# Fitting a helical minibinder to phosphopantetheine adenylyltransferase

This site on phosphopantetheine adenylyltransferase, an enzyme of coenzyme A biosynthesis, poses a problem of mixed chemistry. Its loops expose hydroxyls and backbone groups, while a neighboring helix sets nonpolar side chains among acidic ones. A binder has to cover the greasy surface without stranding the polar groups around it.

Target sequence: MTLAVCPGSFDPVTFGHLDVFARAASLFDEVVILVAHNSSKNPLFSPRQRVEFIREEVRHMANVRVEDFGGLLVDFCRDIRADAIVKGLRSAVDLDAEYPMALMNREISGIETVFLVGDPAKGHIASSLVKDVARHKGDVRSFVPARVARALEEEMQ

Starting binder, 69 residues: SEEEEEDLSDFEREARAEHIKVLKALNKRSGEFTNEQILRFLELMMIFPHFYSEDDLKTMERLEKRALQ

Co-folded model of the target and the binder:
């Protein structure tokens, strides 16, 4: 039985993220989506809010669960005996930023990092850009689930 | 520092956060790492020197000196 961990801030979760979760769920026996605490000094949504946004979208996936964690990623992965860290990849620039961390995680715990290429139609808009669009009163409904879009609108009032 | 954070992509911001968690582990849990591992991790972290505050860089420098003794 293989177990993947999909880590990220997910502040908020986007359709690009959800696409990667679905792809991971098709490749691994179990998937834990891990909402990282303290990814930024100024998160828009609390870890609890971010977990619930994701849970609503993935509840139909029997092999997927959502958790939050504030510590070192590999400590979490070791504690649950995860087989891989899985991340979505949009560009070569994203890979450069992930490469040192993947090497360090392997050295610390032996865990491999697997990169999945998501649907480019869903994955080109980052959470930070979604927040910026919402901040300027733009329509984000094509990028994030409806509950997330409503929460963004409420935060920007 | 806030201006530096706004210039980072989401991937870079998340990577930076994890790099800083590793740095804290090297500092607070140093007995869990060999000197060779500490030096390798510092080298890898410095691929992206703009991730780190001056305090982070001072911590890295101290760890490096200790690992080289």

Every structure and outcome here comes from prediction, with nothing measured. All changes are in the binder, and each variant is built on and compared with the best design so far.

## 1. Asp10→Glu and Arg13→His

Asp10→Glu with Arg13→His leaves predicted affinity about level. In the binder's second helix, Asp10 lies against target Ala126, Ser127 and Ser128, hydrogen-bonding to both serines. The longer Glu retains only Ser128, while position 13 is marginal as either Arg or His. The starting design stays.

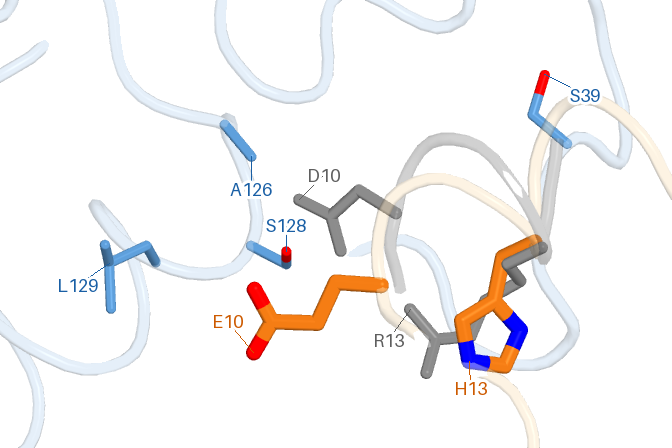
Asp10→Glu and Arg13→His near target Ser39, Ala126 and Ser128, with the old binder laid onto the new pose, old side chains gray, new ones orange and target residues blue. The close-ups each come from a single predicted structure, whose polar contacts are dashed; the description keeps to bonds found in a majority of the models.

## 2. Glu5→Asp

With Glu5→Asp, the design underperforms badly in silico. Glu5, in the first helix, hydrogen-bonds to target Ser40. Asp keeps the charge with less reach, but the variant cannot be placed reliably on the target, so contacts do not explain so large a drop.

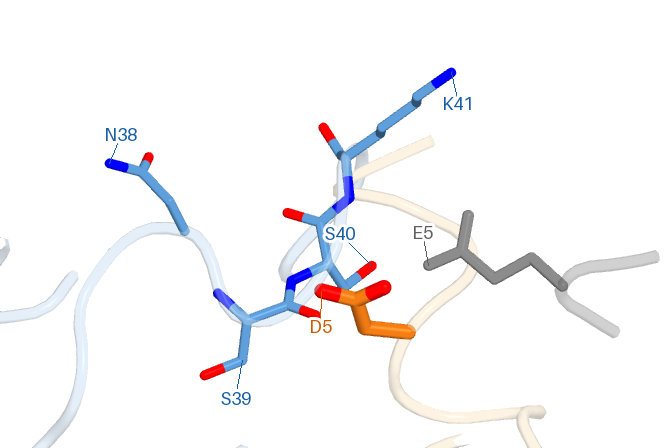
Glu5→Asp near target Ser40 and Lys41, with the variant laid onto the earlier design's pose.

## 3. Glu12→Tyr, Glu14→Gln, Glu18→Lys and Phe48→Tyr

Combining Glu12→Tyr, Glu14→Gln, Glu18→Lys and Phe48→Tyr gives a far poorer predicted binder. Originally, Glu12 grazes target Ala97, Glu14 hydrogen-bonds to target Ser9, Glu18 meets target Met101, and the loop residue Phe48 covers target Asp96, Ala97 and Pro100. No dependable complex emerges. Removing the acid facing Ser9 may contribute, but no change is isolated.

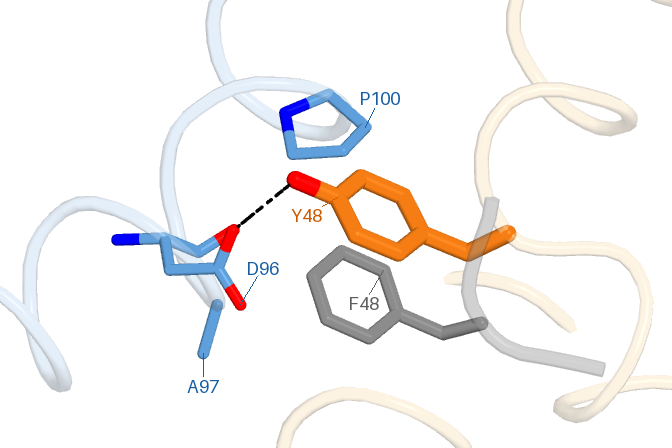
Phe48→Tyr beside target Asp96, Ala97 and Pro100.

## 4. Glu14→Leu and Ala15→Phe

Predicted affinity falls steeply with Glu14→Leu and Ala15→Phe. Leu cannot replace the hydrogen bonds from Glu14 to the side chain and backbone of target Ser9. Phe15 extends its contact from target Ala97 to Glu98, but binder Asp10 loses its bond to the backbone of target Ser127. Added nonpolar bulk seems a poor trade for these polar contacts.

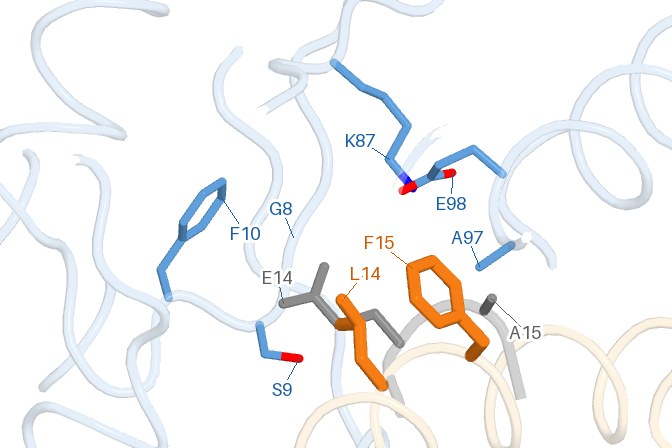
Glu14→Leu and Ala15→Phe near target Gly8, Ser9, Ala97 and Glu98.

## 5. Glu12→Thr, Val22→Ile, Arg40→Glu and Leu44→Pro

The variant carrying Glu12→Thr, Val22→Ile, Arg40→Glu and Leu44→Pro comes out far behind in the prediction. Its placement is uncertain, but two hazards stand out in the binder's third helix. Arg40 forms a salt bridge with target Glu107, which Glu would repel. Leu44 rests on target Leu103 and Met104, and proline tends to break helices. Either could mask the effects of the peripheral Thr12 or of enlarging Val22 beside target Met101.

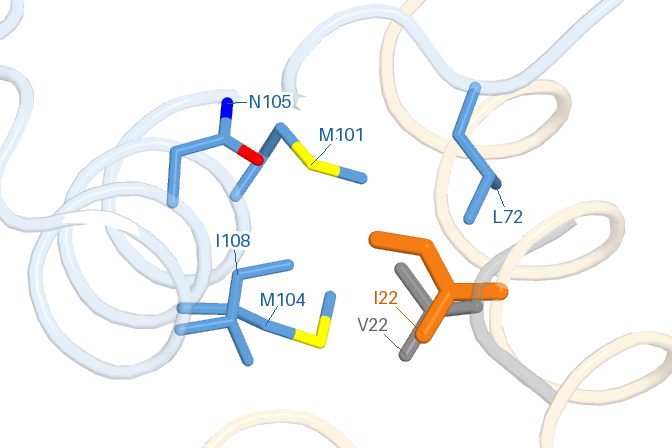
Val22→Ile among target Leu72, Met101, Met104 and Ile108.

## 6. Glu18→Leu, His19→Ile, Gln37→Arg and Phe41→Ile

Together, Glu18→Leu, His19→Ile, Gln37→Arg and Phe41→Ile sharply lower predicted affinity. All four keep their target partners: Met101 for Leu18, Met101 and Met104 for Ile19, Glu107 for Arg37, and Met104, Glu107 and Ile108 for Ile41. Arg37 bonds to the Glu107 backbone without forming a salt bridge. Elsewhere, binder Lys21 leaves target Leu72 and binder Glu2 pairs with target Lys41. These modest shifts do not account for the result.

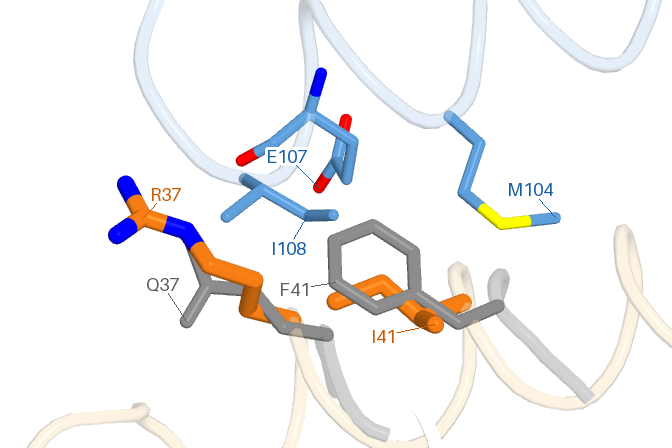
Phe41→Ile and Gln37→Arg against target Met104, Glu107 and Ile108.

## 7. Glu5→Trp, Glu14→Asp, Phe48→Lys and Glu64→Arg

A much poorer predicted binder results from Glu5→Trp, Glu14→Asp, Phe48→Lys and Glu64→Arg. The first two alter the partners of target Ser40 and Ser9, while Glu64, in the fourth helix, has no lasting target contact. Lys48 puts a charge where a ring covered target Ala97 and Pro100, a plausible cost. Without a trustworthy pose, the cause remains open.

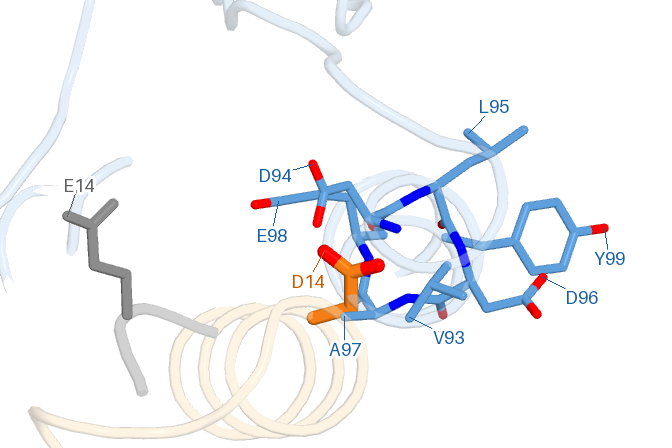
Glu14→Asp with target residues Val93 through Tyr99, the variant laid onto the earlier design's pose.

## 8. Gln37→Lys

On its own, Gln37→Lys underperforms in silico. Gln37 sits against target Glu107 and hydrogen-bonds to it, whereas Lys only brushes it. An opposite charge nearby does not guarantee a salt bridge, and the neutral amide probably fits this geometry better.

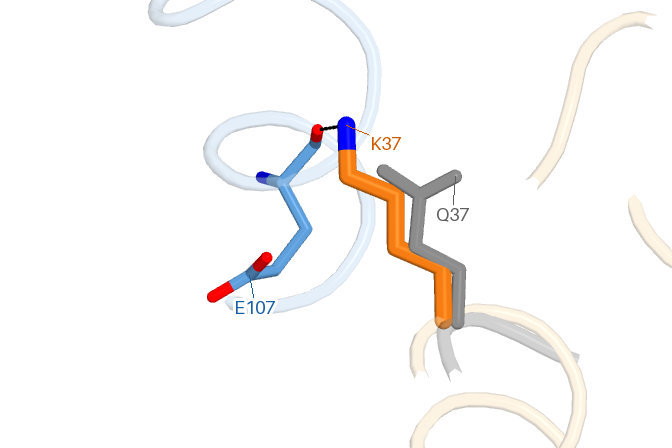
Gln37→Lys beside target Glu107.

## 9. Arg29→Met

Arg29→Met sends predicted affinity far down. Arg29, in the second helix, forms a salt bridge with target Asp75, though it also lies near the like charge of target Arg78. Met holds no lasting contact, and a new bond from binder Glu5 to the backbone of target Lys41 does not compensate. The salt bridge appears to outweigh any repulsion.

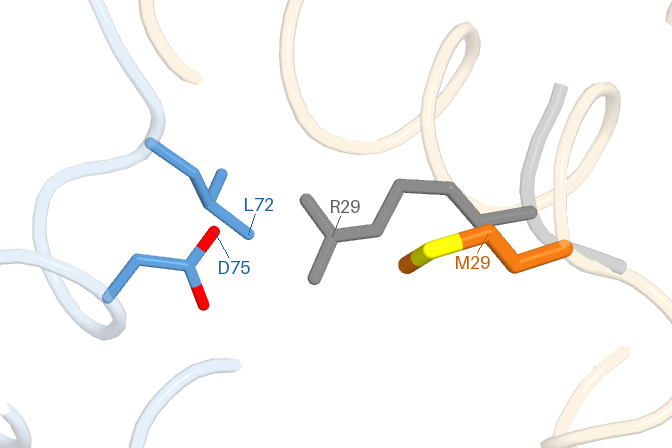
Arg29→Met near target Leu72 and Asp75.

## 10. Arg13→Phe and Phe48→Ser

Pairing Arg13→Phe with Phe48→Ser puts the design well behind in the prediction, with no reliable docking arrangement. Arg13 only skims target Ser39, Ser40 and Ser128, so it has little contact to lose. The small, polar Ser48 would uncover target Ala97 and Pro100, making it the likelier cause, though Phe13 cannot be excluded.

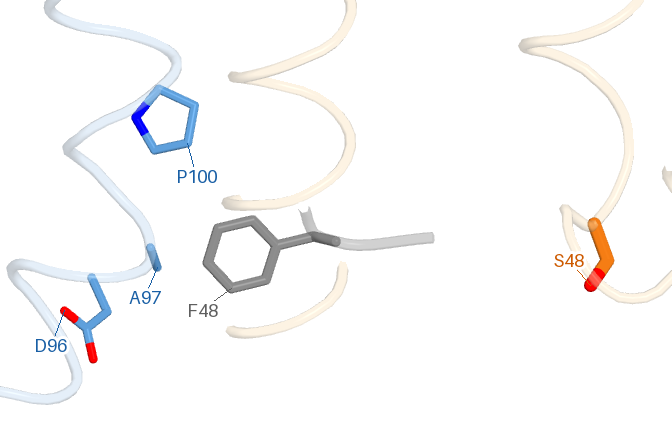
Phe48→Ser near target Asp96, Ala97 and Pro100, with the variant laid onto the earlier design's pose.

## 11. Phe11→Trp, Glu12→Met, Glu14→Ser and Arg29→His

With Phe11→Trp, Glu12→Met, Glu14→Ser and Arg29→His, the design heavily underperforms in silico. Phe11 occupies a site lined by target Gly88, Leu89, Arg90, Asp94 and Glu98, which Trp might crowd. Ser14 removes the acid facing target Ser9, and the mostly neutral His29 is unlikely to preserve the bridge to target Asp75. The pose is too uncertain to separate these effects.

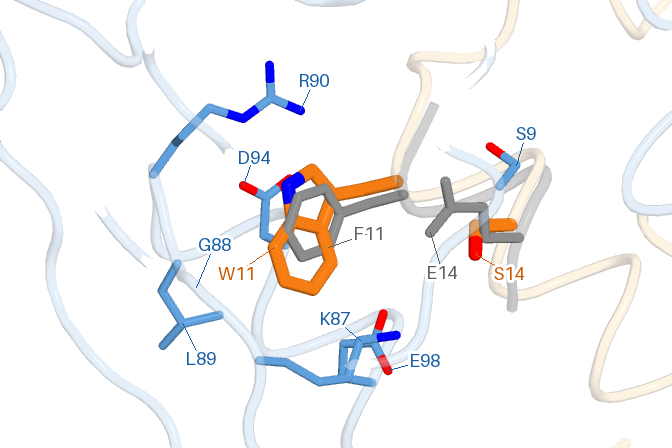
Phe11→Trp and Glu14→Ser near target Ser9, Arg90, Asp94 and Glu98.

## 12. Glu14→Asp and Phe41→Leu

Predicted affinity rises with Glu14→Asp and Phe41→Leu. The shorter Asp keeps the hydrogen bonds to target Ser9, and Leu still covers target Met104, Glu107 and Ile108. Binder Glu18 gains a bond to the backbone of target Leu73, and binder Gln37 shifts its bond to the Glu107 backbone, while binder His19 and Val22 leave target Met101. The smaller side chains may let the helices settle differently. Both changes carry forward in the new best design so far.

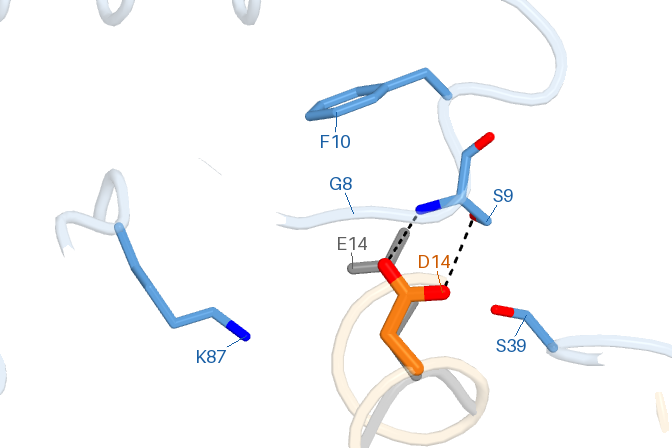
Glu14→Asp near target Gly8, Ser9 and Phe10.

## 13. Phe48→Met

Phe48→Met yields a better predicted binder. Met concentrates on target Pro100, where the ring also touched Asp96 and Ala97, and binder Asp14 sits more closely against target Ser9. Contact at position 48 narrows, so the gain may reflect the easier fit of a flexible nonpolar chain. Met48 is kept.

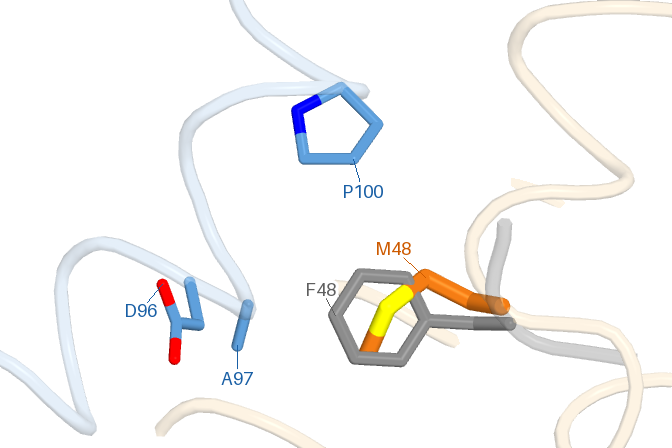
Phe48→Met beside target Asp96, Ala97 and Pro100.

## 14. Glu5→Trp, Phe11→Thr, Arg13→Ser and Ala15→Val

The set Glu5→Trp, Phe11→Thr, Arg13→Ser and Ala15→Val comes out ahead in the prediction. Thr11 gives up target Gly88 and Arg90 but hydrogen-bonds to target Asp94. Val15 presses against target Ala97 and Met101, which Ala only grazed, and position 13 moves from target Ser39 and Ser40 to Lys41. Trp5 has no lasting contact, so the bond from Glu5 to target Ser40 is dispensable here. No single change can claim the gain, and all four carry forward.

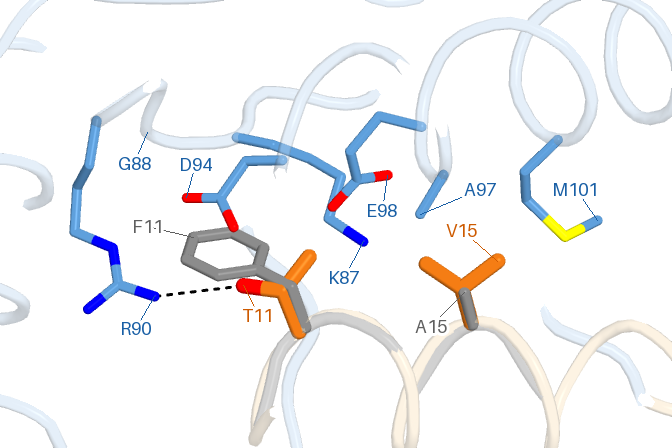
Phe11→Thr and Ala15→Val near target Asp94, Ala97, Glu98 and Met101.

## 15. Ser13→Arg and Asp14→Glu

Restoring the starting residues through Ser13→Arg and Asp14→Glu makes little difference in silico. Arg13 trades target Lys41 for a faint touch on Ser39. Glu14 keeps the bonds to target Ser9 and also reaches Gly8, suggesting that either acid can serve. Ser13 and Asp14 stay.

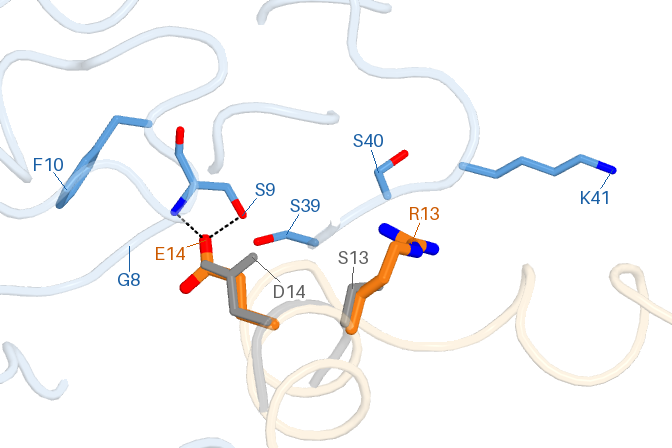
Asp14→Glu and Ser13→Arg near target Gly8, Ser9, Ser39 and Lys41.

## 16. Glu6→Asp

Glu6→Asp neither raises nor lowers predicted affinity appreciably. Both acids, in the first helix, make only glancing contact with target Lys41, which probably explains why length matters little. Glu6 is retained.

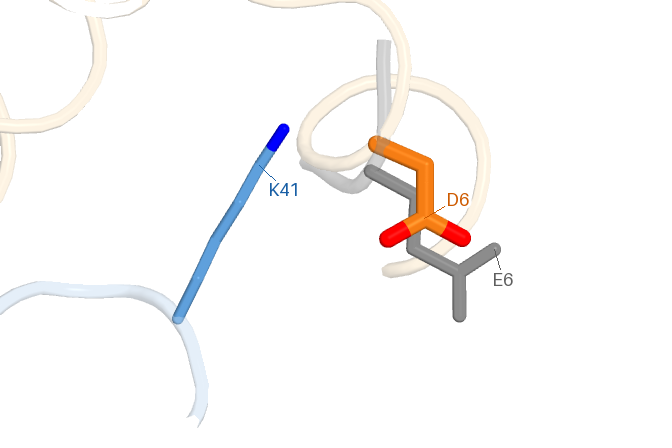
Glu6→Asp beside target Lys41.

## What this target wants

The best design overall is variant 14, a far better predicted binder than the start, with a confidently modelled interface. It carries Glu5→Trp, Phe11→Thr, Arg13→Ser, Glu14→Asp, Ala15→Val, Phe41→Leu and Phe48→Met.

Final binder: SEEEWEDLSDTESDVRAEHIKVLKALNKRSGEFTNEQILRLLELMMIMPHFYSEDDLKTMERLEKRALQ

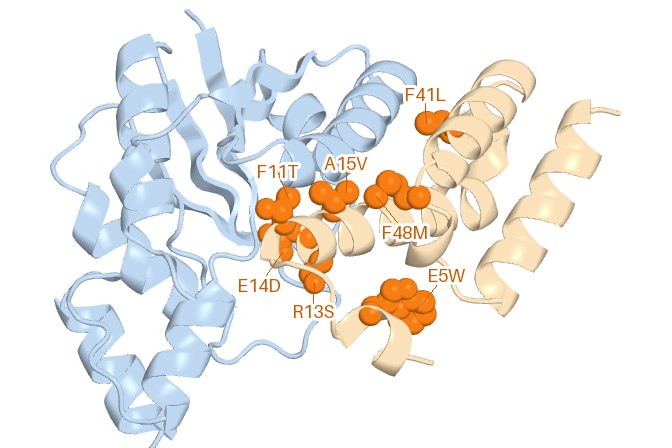
The whole final complex, with the target pale blue, the binder pale orange and side chains that differ from the start as orange spheres.

The predictions favor polar anchors along the binder's second helix: an acid at 10 for target Ser128, Asp or Glu at 14 for target Ser9, and Arg29 for target Asp75. Binder Thr11 bonds to target Asp94, while binder Glu18 and Lys21 engage the backbone of target Leu73 and Gly71. From the third helix, Gln37 and Arg40 hold target Glu107.

Between these anchors, the predictions favor medium-sized nonpolar side chains. Binder Val15 meets target Ala97 and Met101; binder Val22, Leu41, Leu44 and Met45 surround target Met104; and binder Met48 covers target Pro100. Only the last of these is tested alone.

The clearest changes to avoid are Met at 29, Lys at 37 and, for unexplained reasons, Asp at 5. Combined changes also argue, less firmly, against losing the acid at 14, reversing the charge at 40, placing proline in the third helix, or making position 48 polar.